Nanobody mutations against a DUF1499 domain-containing protein from Hirschia

Target sequence: MLNLKTMTLPKTPNTYLLAPEGYCQNAQPNGAAPVYAGKTPAQLKVEFVRAIENESRLSVLEDEEFCMELRQRTPLVGWPDYISVCFLEADEGGSTLAIYSRSKYGRKDFGVNRKRIERWLDLLGNKS

Starting nanobody: QVQLQESGGGLVQAGGSLRLSCAASGNIPRIEEWGWYRQAPGKERELVAGINSDGDIAYADSVKGRFTISRDNAKNTVYLQMNSLKPEDTAVYYCAVAFYSGLDGPDYKFYWGQGTQVTVSS

The two are predicted to dock like this:
Amino acid sequence: MLNLKTMTLPKTPNTYLLAPEGYCQNAQPNGAAPVYAGKTPAQLKVEFVRAIENESRLSVLEDEEFCMELRQRTPLVGWPDYISVCFLEADEGGSTLAIYSRSKYGRKDFGVNRKRIERWLDLLGNKS
Amino acid sequence: QVQLQESGGGLVQAGGSLRLSCAASGNIPRIEEWGWYRQAPGKERELVAGINSDGDIAYADSVKGRFTISRDNAKNTVYLQMNSLKPEDTAVYYCAVAFYSGLDGPDYKFYWGQGTQVTVSS
């Protein structure tokens, strides 16, 4: 499980990170994570898993109580992209997440990691 | 539409070499990955080699050190140099390409060529 609090971002532009303010100690997120009112971190995780259950070529690599590691492969060669997510209590009540999508290979992702995160959060629903 | 034309297959003796080519034509979007696959009689199609838009390369274990994938971006062509050929390499070899088609997540479209026969004797 990648530790999103302590990780550093690579120099390559093939990553995308959303997190709550102050969560990442050694990385600058690309944007703030949404807050989900009226939901615990556990409830948010259940909804997240349900939201992405039909995504193609997706595997769950690690599944801990409040964190997951996922891999999505390309259709021809199977180049892996990795996604780390942790479900958190929000400071103002409700829940939020830290989520990081990155490509293992290459230097450019042509926005794939950003589009993946945006799509998955749209499927999850409520946005701040 | 993208069309793929393989060439360079044929009959060769064990230990010999062949060079396969695959040229993409038509309305060619930005190609994210190229692959060479092969299918021997009675077997499933398997990946032989792949290359992405950044030049990262993957090979099947059975061909590492003997086969080399390369590409010419100006010609939209990918090559497979096959050296030290063995009878086990006998198969139809297929070229494939993949590219992103839209905004519905990492949604790839891909196309297959028609295949070229490679036969390695004795």
């Amino acid at each position: 499980m990648l530790n999103l609090k302590t990780m550093t971002l690579p120099k390559t532009p093939n990553t995308y990170l959303l997190a709550p303010e102050g969560y990442c100690q050694n990385a600058q997120p690309n944007g703030a994570a949404p807050v989900y009112a009226g939901k615990t971190p556990a409830q948010l995780k259940v909804e997240f898993v349900r939201a992405i259950e039909n995504e193609s070529r997706l595997s769950v690599l690690e599944d801990e109580e409040f964190c997951m590691e996922l891999r999505q492969r390309t259709p021809l060669v199977g180049w892996p992209d990795y996604i780390s997510v942790c479900f958190l209590e929000a400071d103002e009540g409700g829940s939020t997440l830290a989520i990081y999508s990155r490509s293992k290979y290459g230097r450019k992702d042509f926005g794939v990691n950003r589009k993946r995160i945006e799509r998955w959060l749209d499927l999850l629903g409520n946005k701040s | 539409q993208v069309q793929l034309q393989e060439s360079g297959g044929g009959l060769v003796q064990a230990g010999g070499s062949l060079r396969l080519s695959c040229a993409a034509s038509g309305n060619i979007p930005r190609i994210e990955e190229w692959g060479w696959y092969r299918q021997a009689p009675g077997k499933e199609r398997e990946l032989v080699a792949g290359i992405n838009s950044d030049g990262d390369i993957a090979y099947a274990d059975s061909v590492k050190g003997r086969f080399t994938i390369s590409r010419d971006n100006a010609k939209n062509t990918v090559y497979l140099q096959m050296n030290s050929l063995k009878p086990e390499d006998t198969a139809v070899y297929y070229c494939a390409v993949a590219f992103y088609s839209g905004l519905d997540g990492p949604d790839y479209k891909f196309y297959w060529g028609q295949g070229t026969q490679v036969t390695v004797s004795s």

The site centres on two target stretches, Thr74 to Asp81 and Ser103 to Phe110, beside a helix bearing Val112, Lys115 and Arg119. Numbering is sequential along each chain, not an antibody scheme, and residues belong to the binder unless marked as the target's. All structures and outcomes here are computed, not measured. Each trial is compared with the template, the best design so far.

Trial 1. Are leucine, tyrosine, glutamate and glycine in place of Glu33, Asn52, Asp54 and Asp56 deleterious to binding? Glu33 hydrogen-bonds to target Thr74 and the Leu76–Val77 backbone, Asn52 lies against target Trp79, and the aspartates bond to target backbone along Gly106–Lys108. Prediction: Yes, severely. No reliable pose emerges, perhaps because several polar anchors change together.

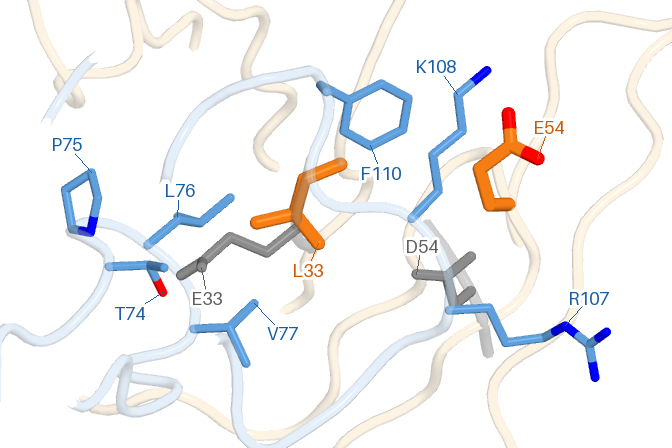
Leucine for Glu33 and glutamate for Asp54 near target Thr74–Val77, Arg107 and Lys108, with old side chains gray, new ones orange and target residues blue. In every panel, a dashed line is a polar contact in that particular model; the discussion ignores those that don't recur across predictions.

Trial 2. Does valine in place of Gly105, a CDR3 residue grazing target Arg119, improve binding? Prediction: No, it is roughly neutral. Valine packs against that arginine and its neighbours reach target Lys115, but Asp54 loses its bond to target Lys108, possibly offsetting the gain.

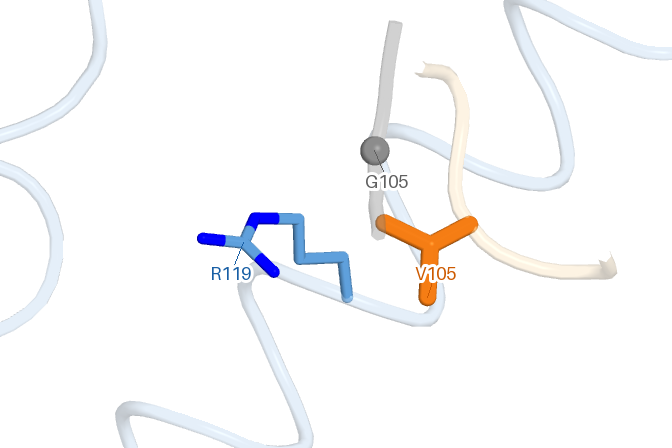
Valine for Gly105, with target Arg119.

Trial 3. Leucine in place of Ala98, which rests on target Leu76 from CDR3: tighter, looser or the same binding? Prediction: Looser. The model finds no dependable pose, so contacts cannot explain the loss.

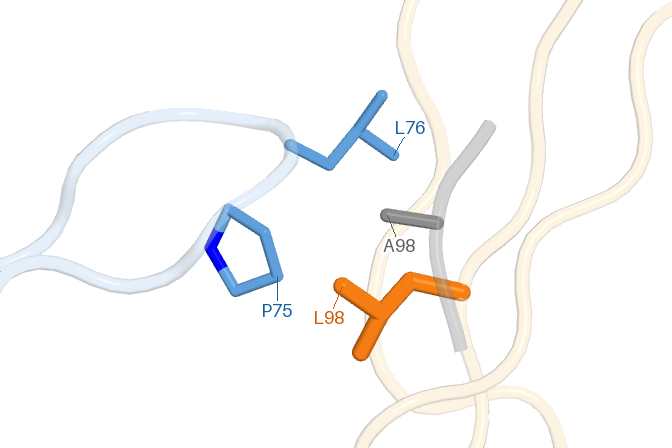
Leucine for Ala98, with target Pro75 and Leu76.

Trial 4. Does asparagine in place of Gly102, which has no steady target contact, affect binding? Prediction: It doesn't appear to. Asparagine only brushes target Lys115, probably too lightly to matter.

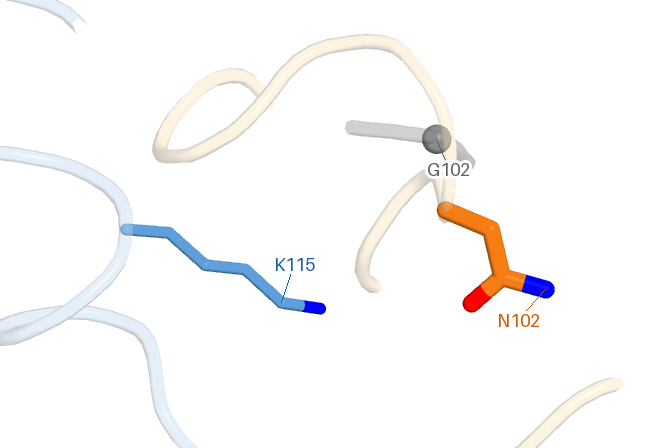
Asparagine for Gly102, with target Lys115.

Trial 5. Is it deleterious to put tyrosine in place of Ile51, Asp56 and Ala96, and glycine in place of Tyr100? These respectively graze target Val77, lie against target Trp79 and Tyr105, touch target Leu76 and cover target Val112. Prediction: Yes, strongly. The pose becomes uncertain; the added rings may crowd the interface.

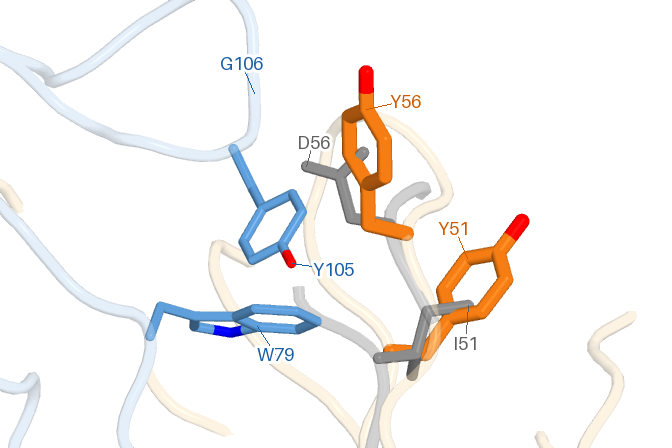
Tyrosine for Asp56 and Ile51, with target Trp79, Tyr105 and Gly106.

Trial 6. Do glycine, phenylalanine, leucine and histidine in place of Glu32, Glu33, Asn52 and Asp54 improve binding? Glu32 leans on target Phe110, while the others hold target Thr74, Trp79 and the Arg107–Lys108 backbone, respectively. Prediction: No, binding is far worse. No convincing pose remains, plausibly because the carboxylates that accepted hydrogen bonds are gone.

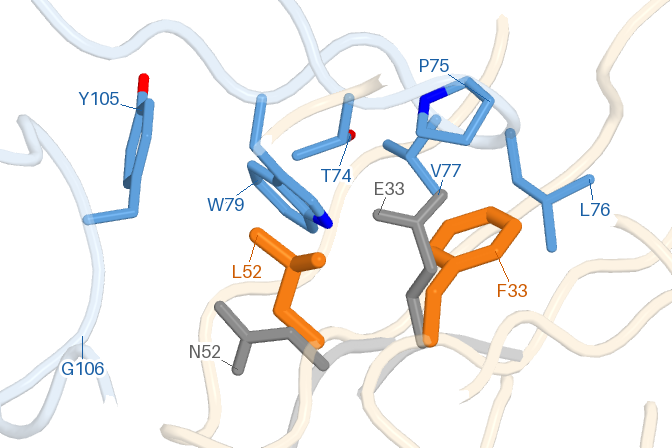
Phenylalanine for Glu33 and leucine for Asn52, overlaid on the earlier pose near target Thr74–Val77 and Trp79.

Trial 7. What is the verdict on arginine, leucine, methionine and valine in place of Glu32, Ala98, Tyr100 and Gly105: tighter, looser or the same? The old residues meet target Phe110, Leu76, Val112 and, faintly, Arg119. Prediction: Much tighter, and this becomes the template. Arg32 forms a salt bridge with target Asp81 and, like Met100, packs on target Phe110. Leu98 covers target Pro75 and Leu76, while Val105 makes no steady contact. Better charge matching and hydrophobic packing may both contribute. Leu98 was harmful alone, so its effect seems to depend on context.

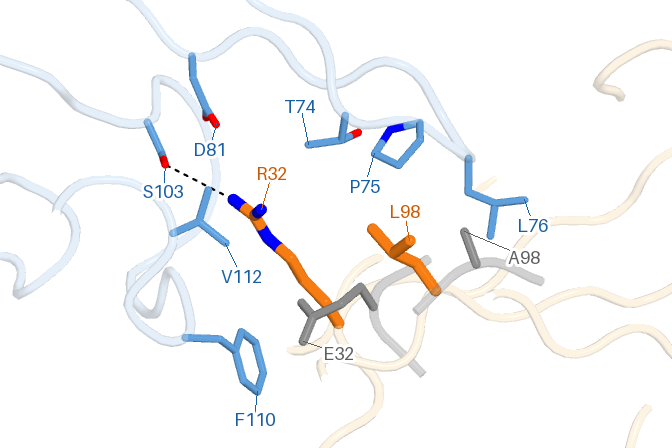
Arginine for Glu32 and leucine for Ala98, with target Pro75, Leu76, Asp81 and Phe110.

Trial 8. Is binding affected by tyrosine, serine, asparagine and aspartate in place of Gly35, Asp56, Asp107 and Phe110? Gly35 skims target Leu76, Asp56 bonds to target Gly106, Asp107 pairs with target Lys115, and Phe110 covers target Pro75 and Leu76. Prediction: It seems so: binding weakens sharply. No trustworthy pose is found. Losing a salt bridge and setting a charge against a hydrophobic patch could both hurt.

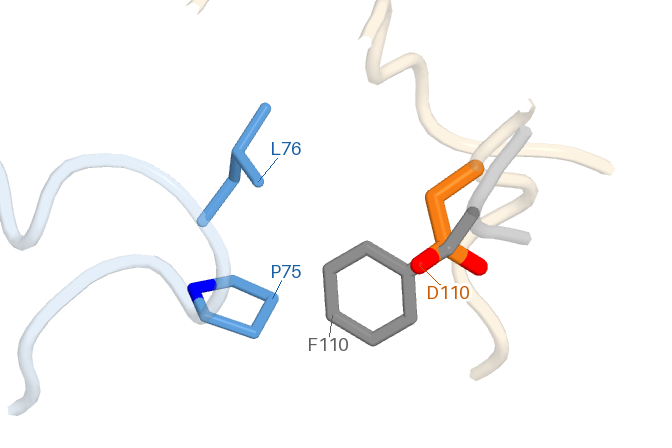
Aspartate for binder Phe110, overlaid on the earlier pose beside target Pro75 and Leu76.

Trial 9. Are arginine, alanine, asparagine and serine in place of Pro29, Gly35, Asp56 and Tyr108 deleterious? Pro29 and Gly35 graze target Phe110 and Leu76, Asp56 holds target Trp79, Tyr105 and Gly106, and Tyr108 packs on target Pro75. Prediction: Yes, deleterious. Asn56 keeps the aspartate's contacts and Ala35 packs on target Leu76, but Ser108 lets go of the proline, a possible cause.

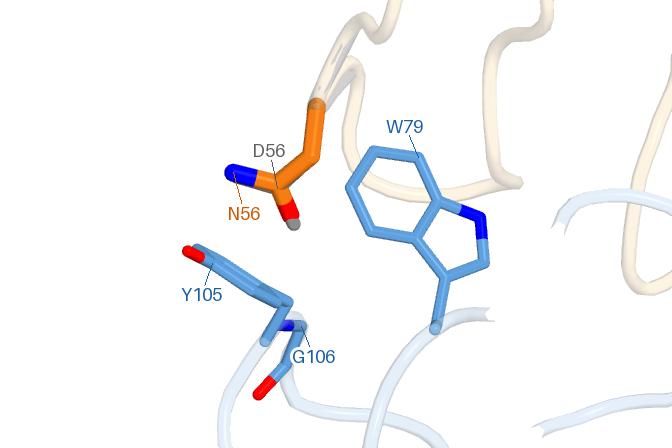
Asparagine for Asp56, with target Trp79, Tyr105 and Gly106.

Trial 10. Do phenylalanine, tyrosine and threonine in place of Ile31, Arg32 and Ser53 improve binding? All three touch target Phe110, Ile31 and Ser53 only lightly, and Arg32 pairs with target Asp81. Prediction: No, binding worsens. Tyr32 packs on target Thr74, Asp109 and Phe110, and Thr53 also meets that ring, but Met100 leaves it for target Val112. The new packing may not repay the lost salt bridge.

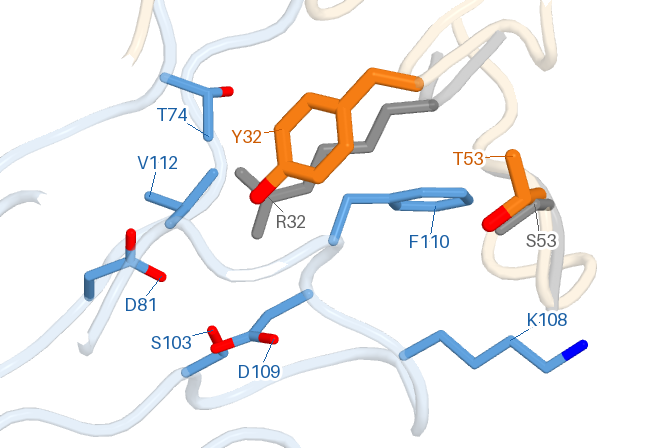
Tyrosine for Arg32 and threonine for Ser53, with target Thr74, Asp81, Asp109 and Phe110.

Trial 11. Serine, glutamate and asparagine in place of Pro29, Asp54 and Gly102: tighter, looser or the same? Pro29 and Gly102 brush target Phe110 and Lys115, and Asp54 bonds to the target's Arg107–Lys108 backbone. Prediction: Tighter, and all three enter the template. Glu54 still packs on target Gly106 and Arg107 but drops the hydrogen bonds, while Ser29 and Asn102 stay peripheral. The contacts do not explain the gain.

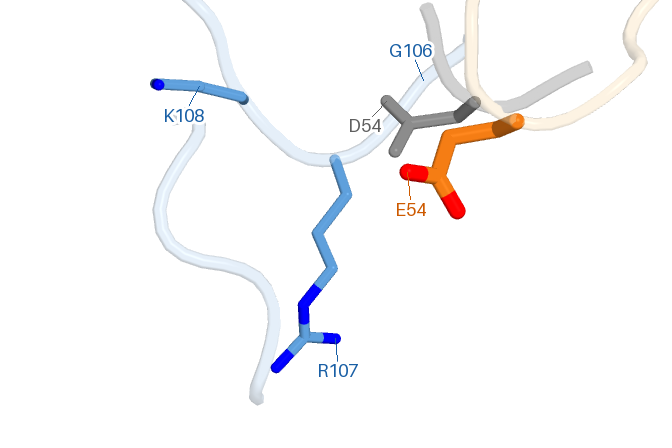
Glutamate for Asp54, with target Gly106, Arg107 and Lys108.

Trial 12. Do lysine, glutamate, methionine and valine in place of Arg30, Asp56, Pro106 and Phe110 affect binding? Arg30 rests on target Phe110, Asp56 holds target Tyr105 and Gly106, Pro106 has no steady partner, and binder Phe110 covers target Pro75 and Leu76. Prediction: They seem to: binding weakens. Glu56 keeps its contacts and Met106 reaches target Val112 and Lys115. However, Lys30 disengages, Val110 hardly reaches target Leu76, and Arg32 loses target Asp81 and Ser103, any of which might be responsible.

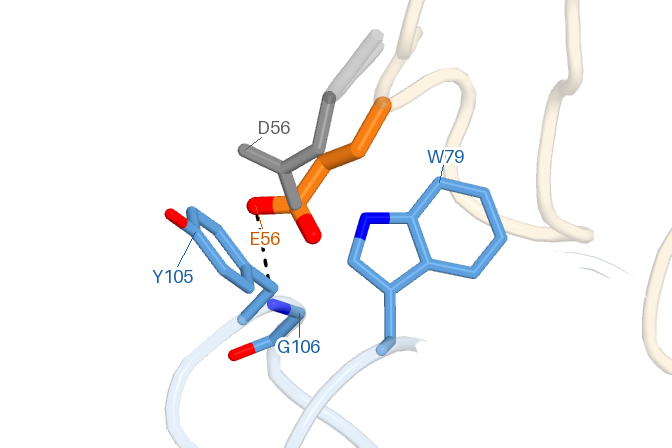
Glutamate for Asp56, with target Trp79, Tyr105 and Gly106.

Trial 13. Is leucine in place of Phe110, which lies over target Pro75 and Leu76, deleterious? Prediction: No, it is advantageous, and the template takes it up. Leucine packs on target Leu76 alone, and Asp107 gains packing against target Lys115. Leucine may fit more snugly than a ring while retaining reach that valine lacks.

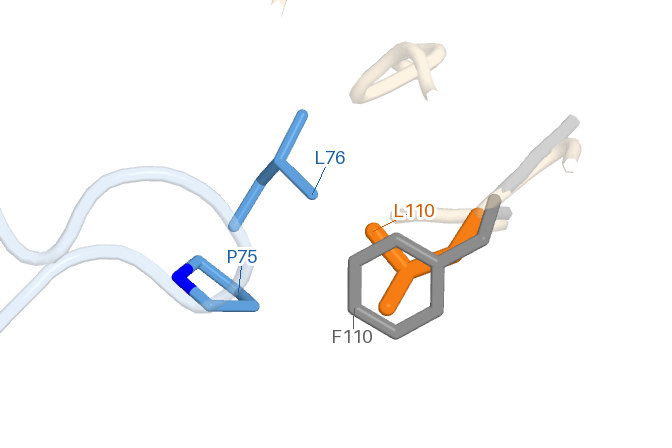
Leucine for binder Phe110, with target Pro75 and Leu76.

Trial 14. Do leucine, serine, arginine and phenylalanine in place of Ile31, Asn52, Glu54 and Tyr108 improve binding? Ile31 skims target Phe110, and the others meet target Trp79, Gly106–Arg107 and Pro75, respectively. Prediction: No, binding is much worse. Ser52 and Phe108 keep their partners, but Arg54 loses target Arg107, perhaps through charge repulsion. Arg32 also loses target Ser103 and Asp109.

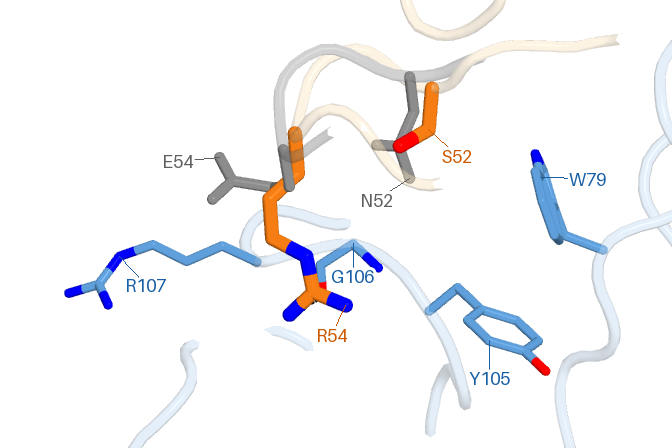
Arginine for Glu54 and serine for Asn52, with target Trp79, Gly106 and Arg107.

Trial 15. What is the verdict on serine, alanine and histidine in place of Ala96, Leu98 and Leu110, which all pack on target Leu76? Prediction: Far looser. The binder has no credible pose, probably because smaller or more polar side chains undo the hydrophobic pocket around that leucine.

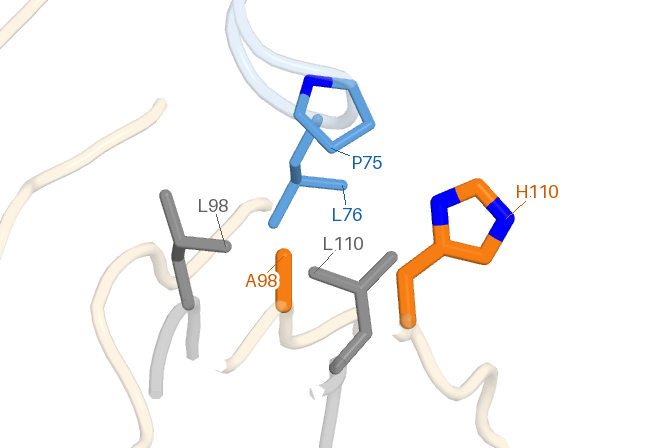
Alanine for Leu98 and histidine for Leu110, with target Pro75 and Leu76.

Trial 16. Is binding affected by tyrosine in place of Ser29 and Arg30, glycine in place of Glu33 and lysine in place of Ala96? The first two border target Phe110, Glu33 bonds to target Thr74 and Val77, and Ala96 touches target Leu76. Prediction: It seems so: binding weakens greatly. No pose is well supported. Glycine removes a polar anchor, and lysine may force charge into the pocket.

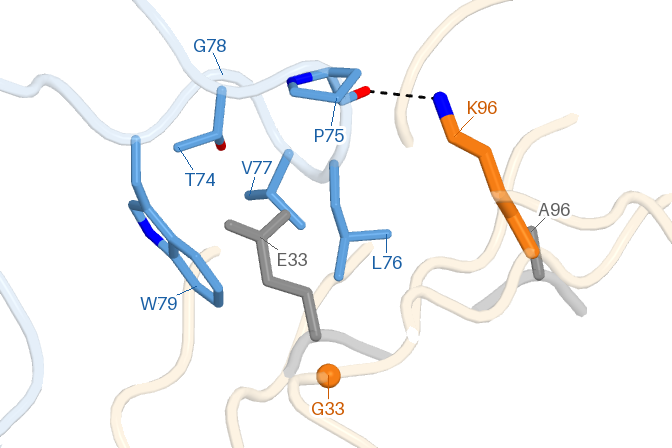
Glycine for Glu33 and lysine for Ala96, with target Thr74–Trp79.

Trial 17. Are aspartate, leucine, serine and asparagine in place of Glu33, Ile51, Val97 and Tyr108 deleterious? Glu33 bonds to target Thr74 and Val77, Ile51 and Val97 graze target Trp79 and Leu76, and Tyr108 packs on target Pro75. Prediction: Yes, heavily. The shorter Asp33 bonds to target Trp79 instead, Asn108 makes no steady contact, and Arg32 loses target Ser103 and Asp109. Reduced reach at positions 33 and 108 is a plausible cause.

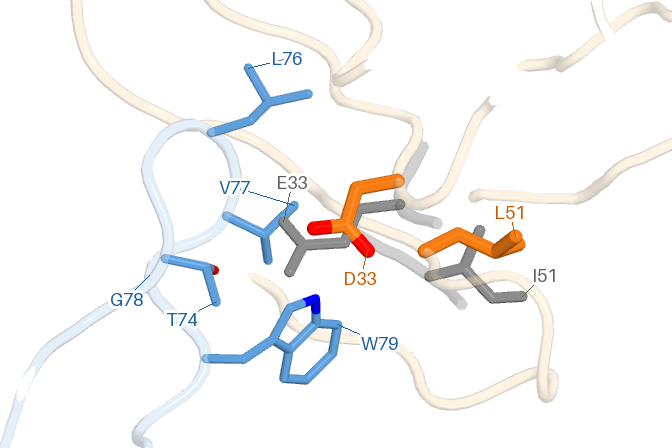
Aspartate for Glu33 and leucine for Ile51, with target Thr74, Val77 and Trp79.

The best design comes from trial 13 and carries Ser29, Arg32, Glu54, Leu98, Met100, Asn102, Val105 and Leu110. It is predicted to bind far better than the starting nanobody, with a confidently modelled interface.

Final nanobody: QVQLQESGGGLVQAGGSLRLSCAASGNISRIREWGWYRQAPGKERELVAGINSEGDIAYADSVKGRFTISRDNAKNTVYLQMNSLKPEDTAVYYCAVLFMSNLDVPDYKLYWGQGTQVTVSS

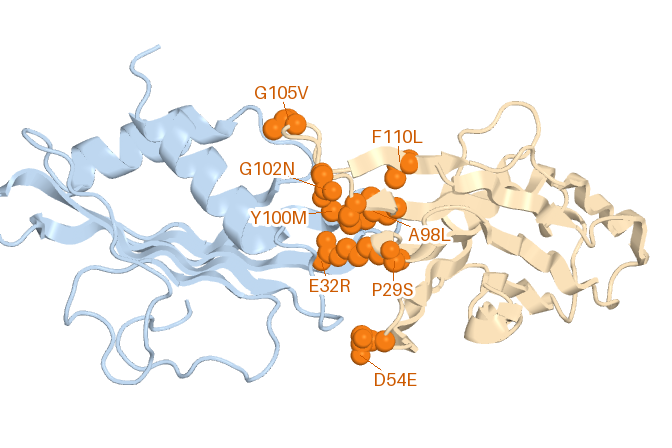
The final complex, with the target pale blue, the binder pale orange and side chains that differ from the start as orange spheres.

What does this target want from a binder? The predictions favor a hydrophobic pocket around target Leu76, built from Ala96, Leu98, Leu110 and framework Tyr37 and Trp112, with Tyr108 against target Pro75. They favor Arg30, Arg32 and Met100 around target Phe110. Arg32 also bonds to target Ser103, although its earlier salt bridge to target Asp81 is not seen in the final model. Acidic side chains are preferred at four places: Glu33 at target Thr74 and Val77, Glu54 beside target Arg107, Asp56 at the target's Gly106 backbone, and Asp107 opposite target Lys115.

The predictions disfavor replacing Glu33 or Ala96, putting polar groups in the pocket, shrinking Tyr108 and placing positive charge at position 54. These warnings come from combined mutations, so each is tentative; leucine at position 110 is the only gain shown by a mutation on its own.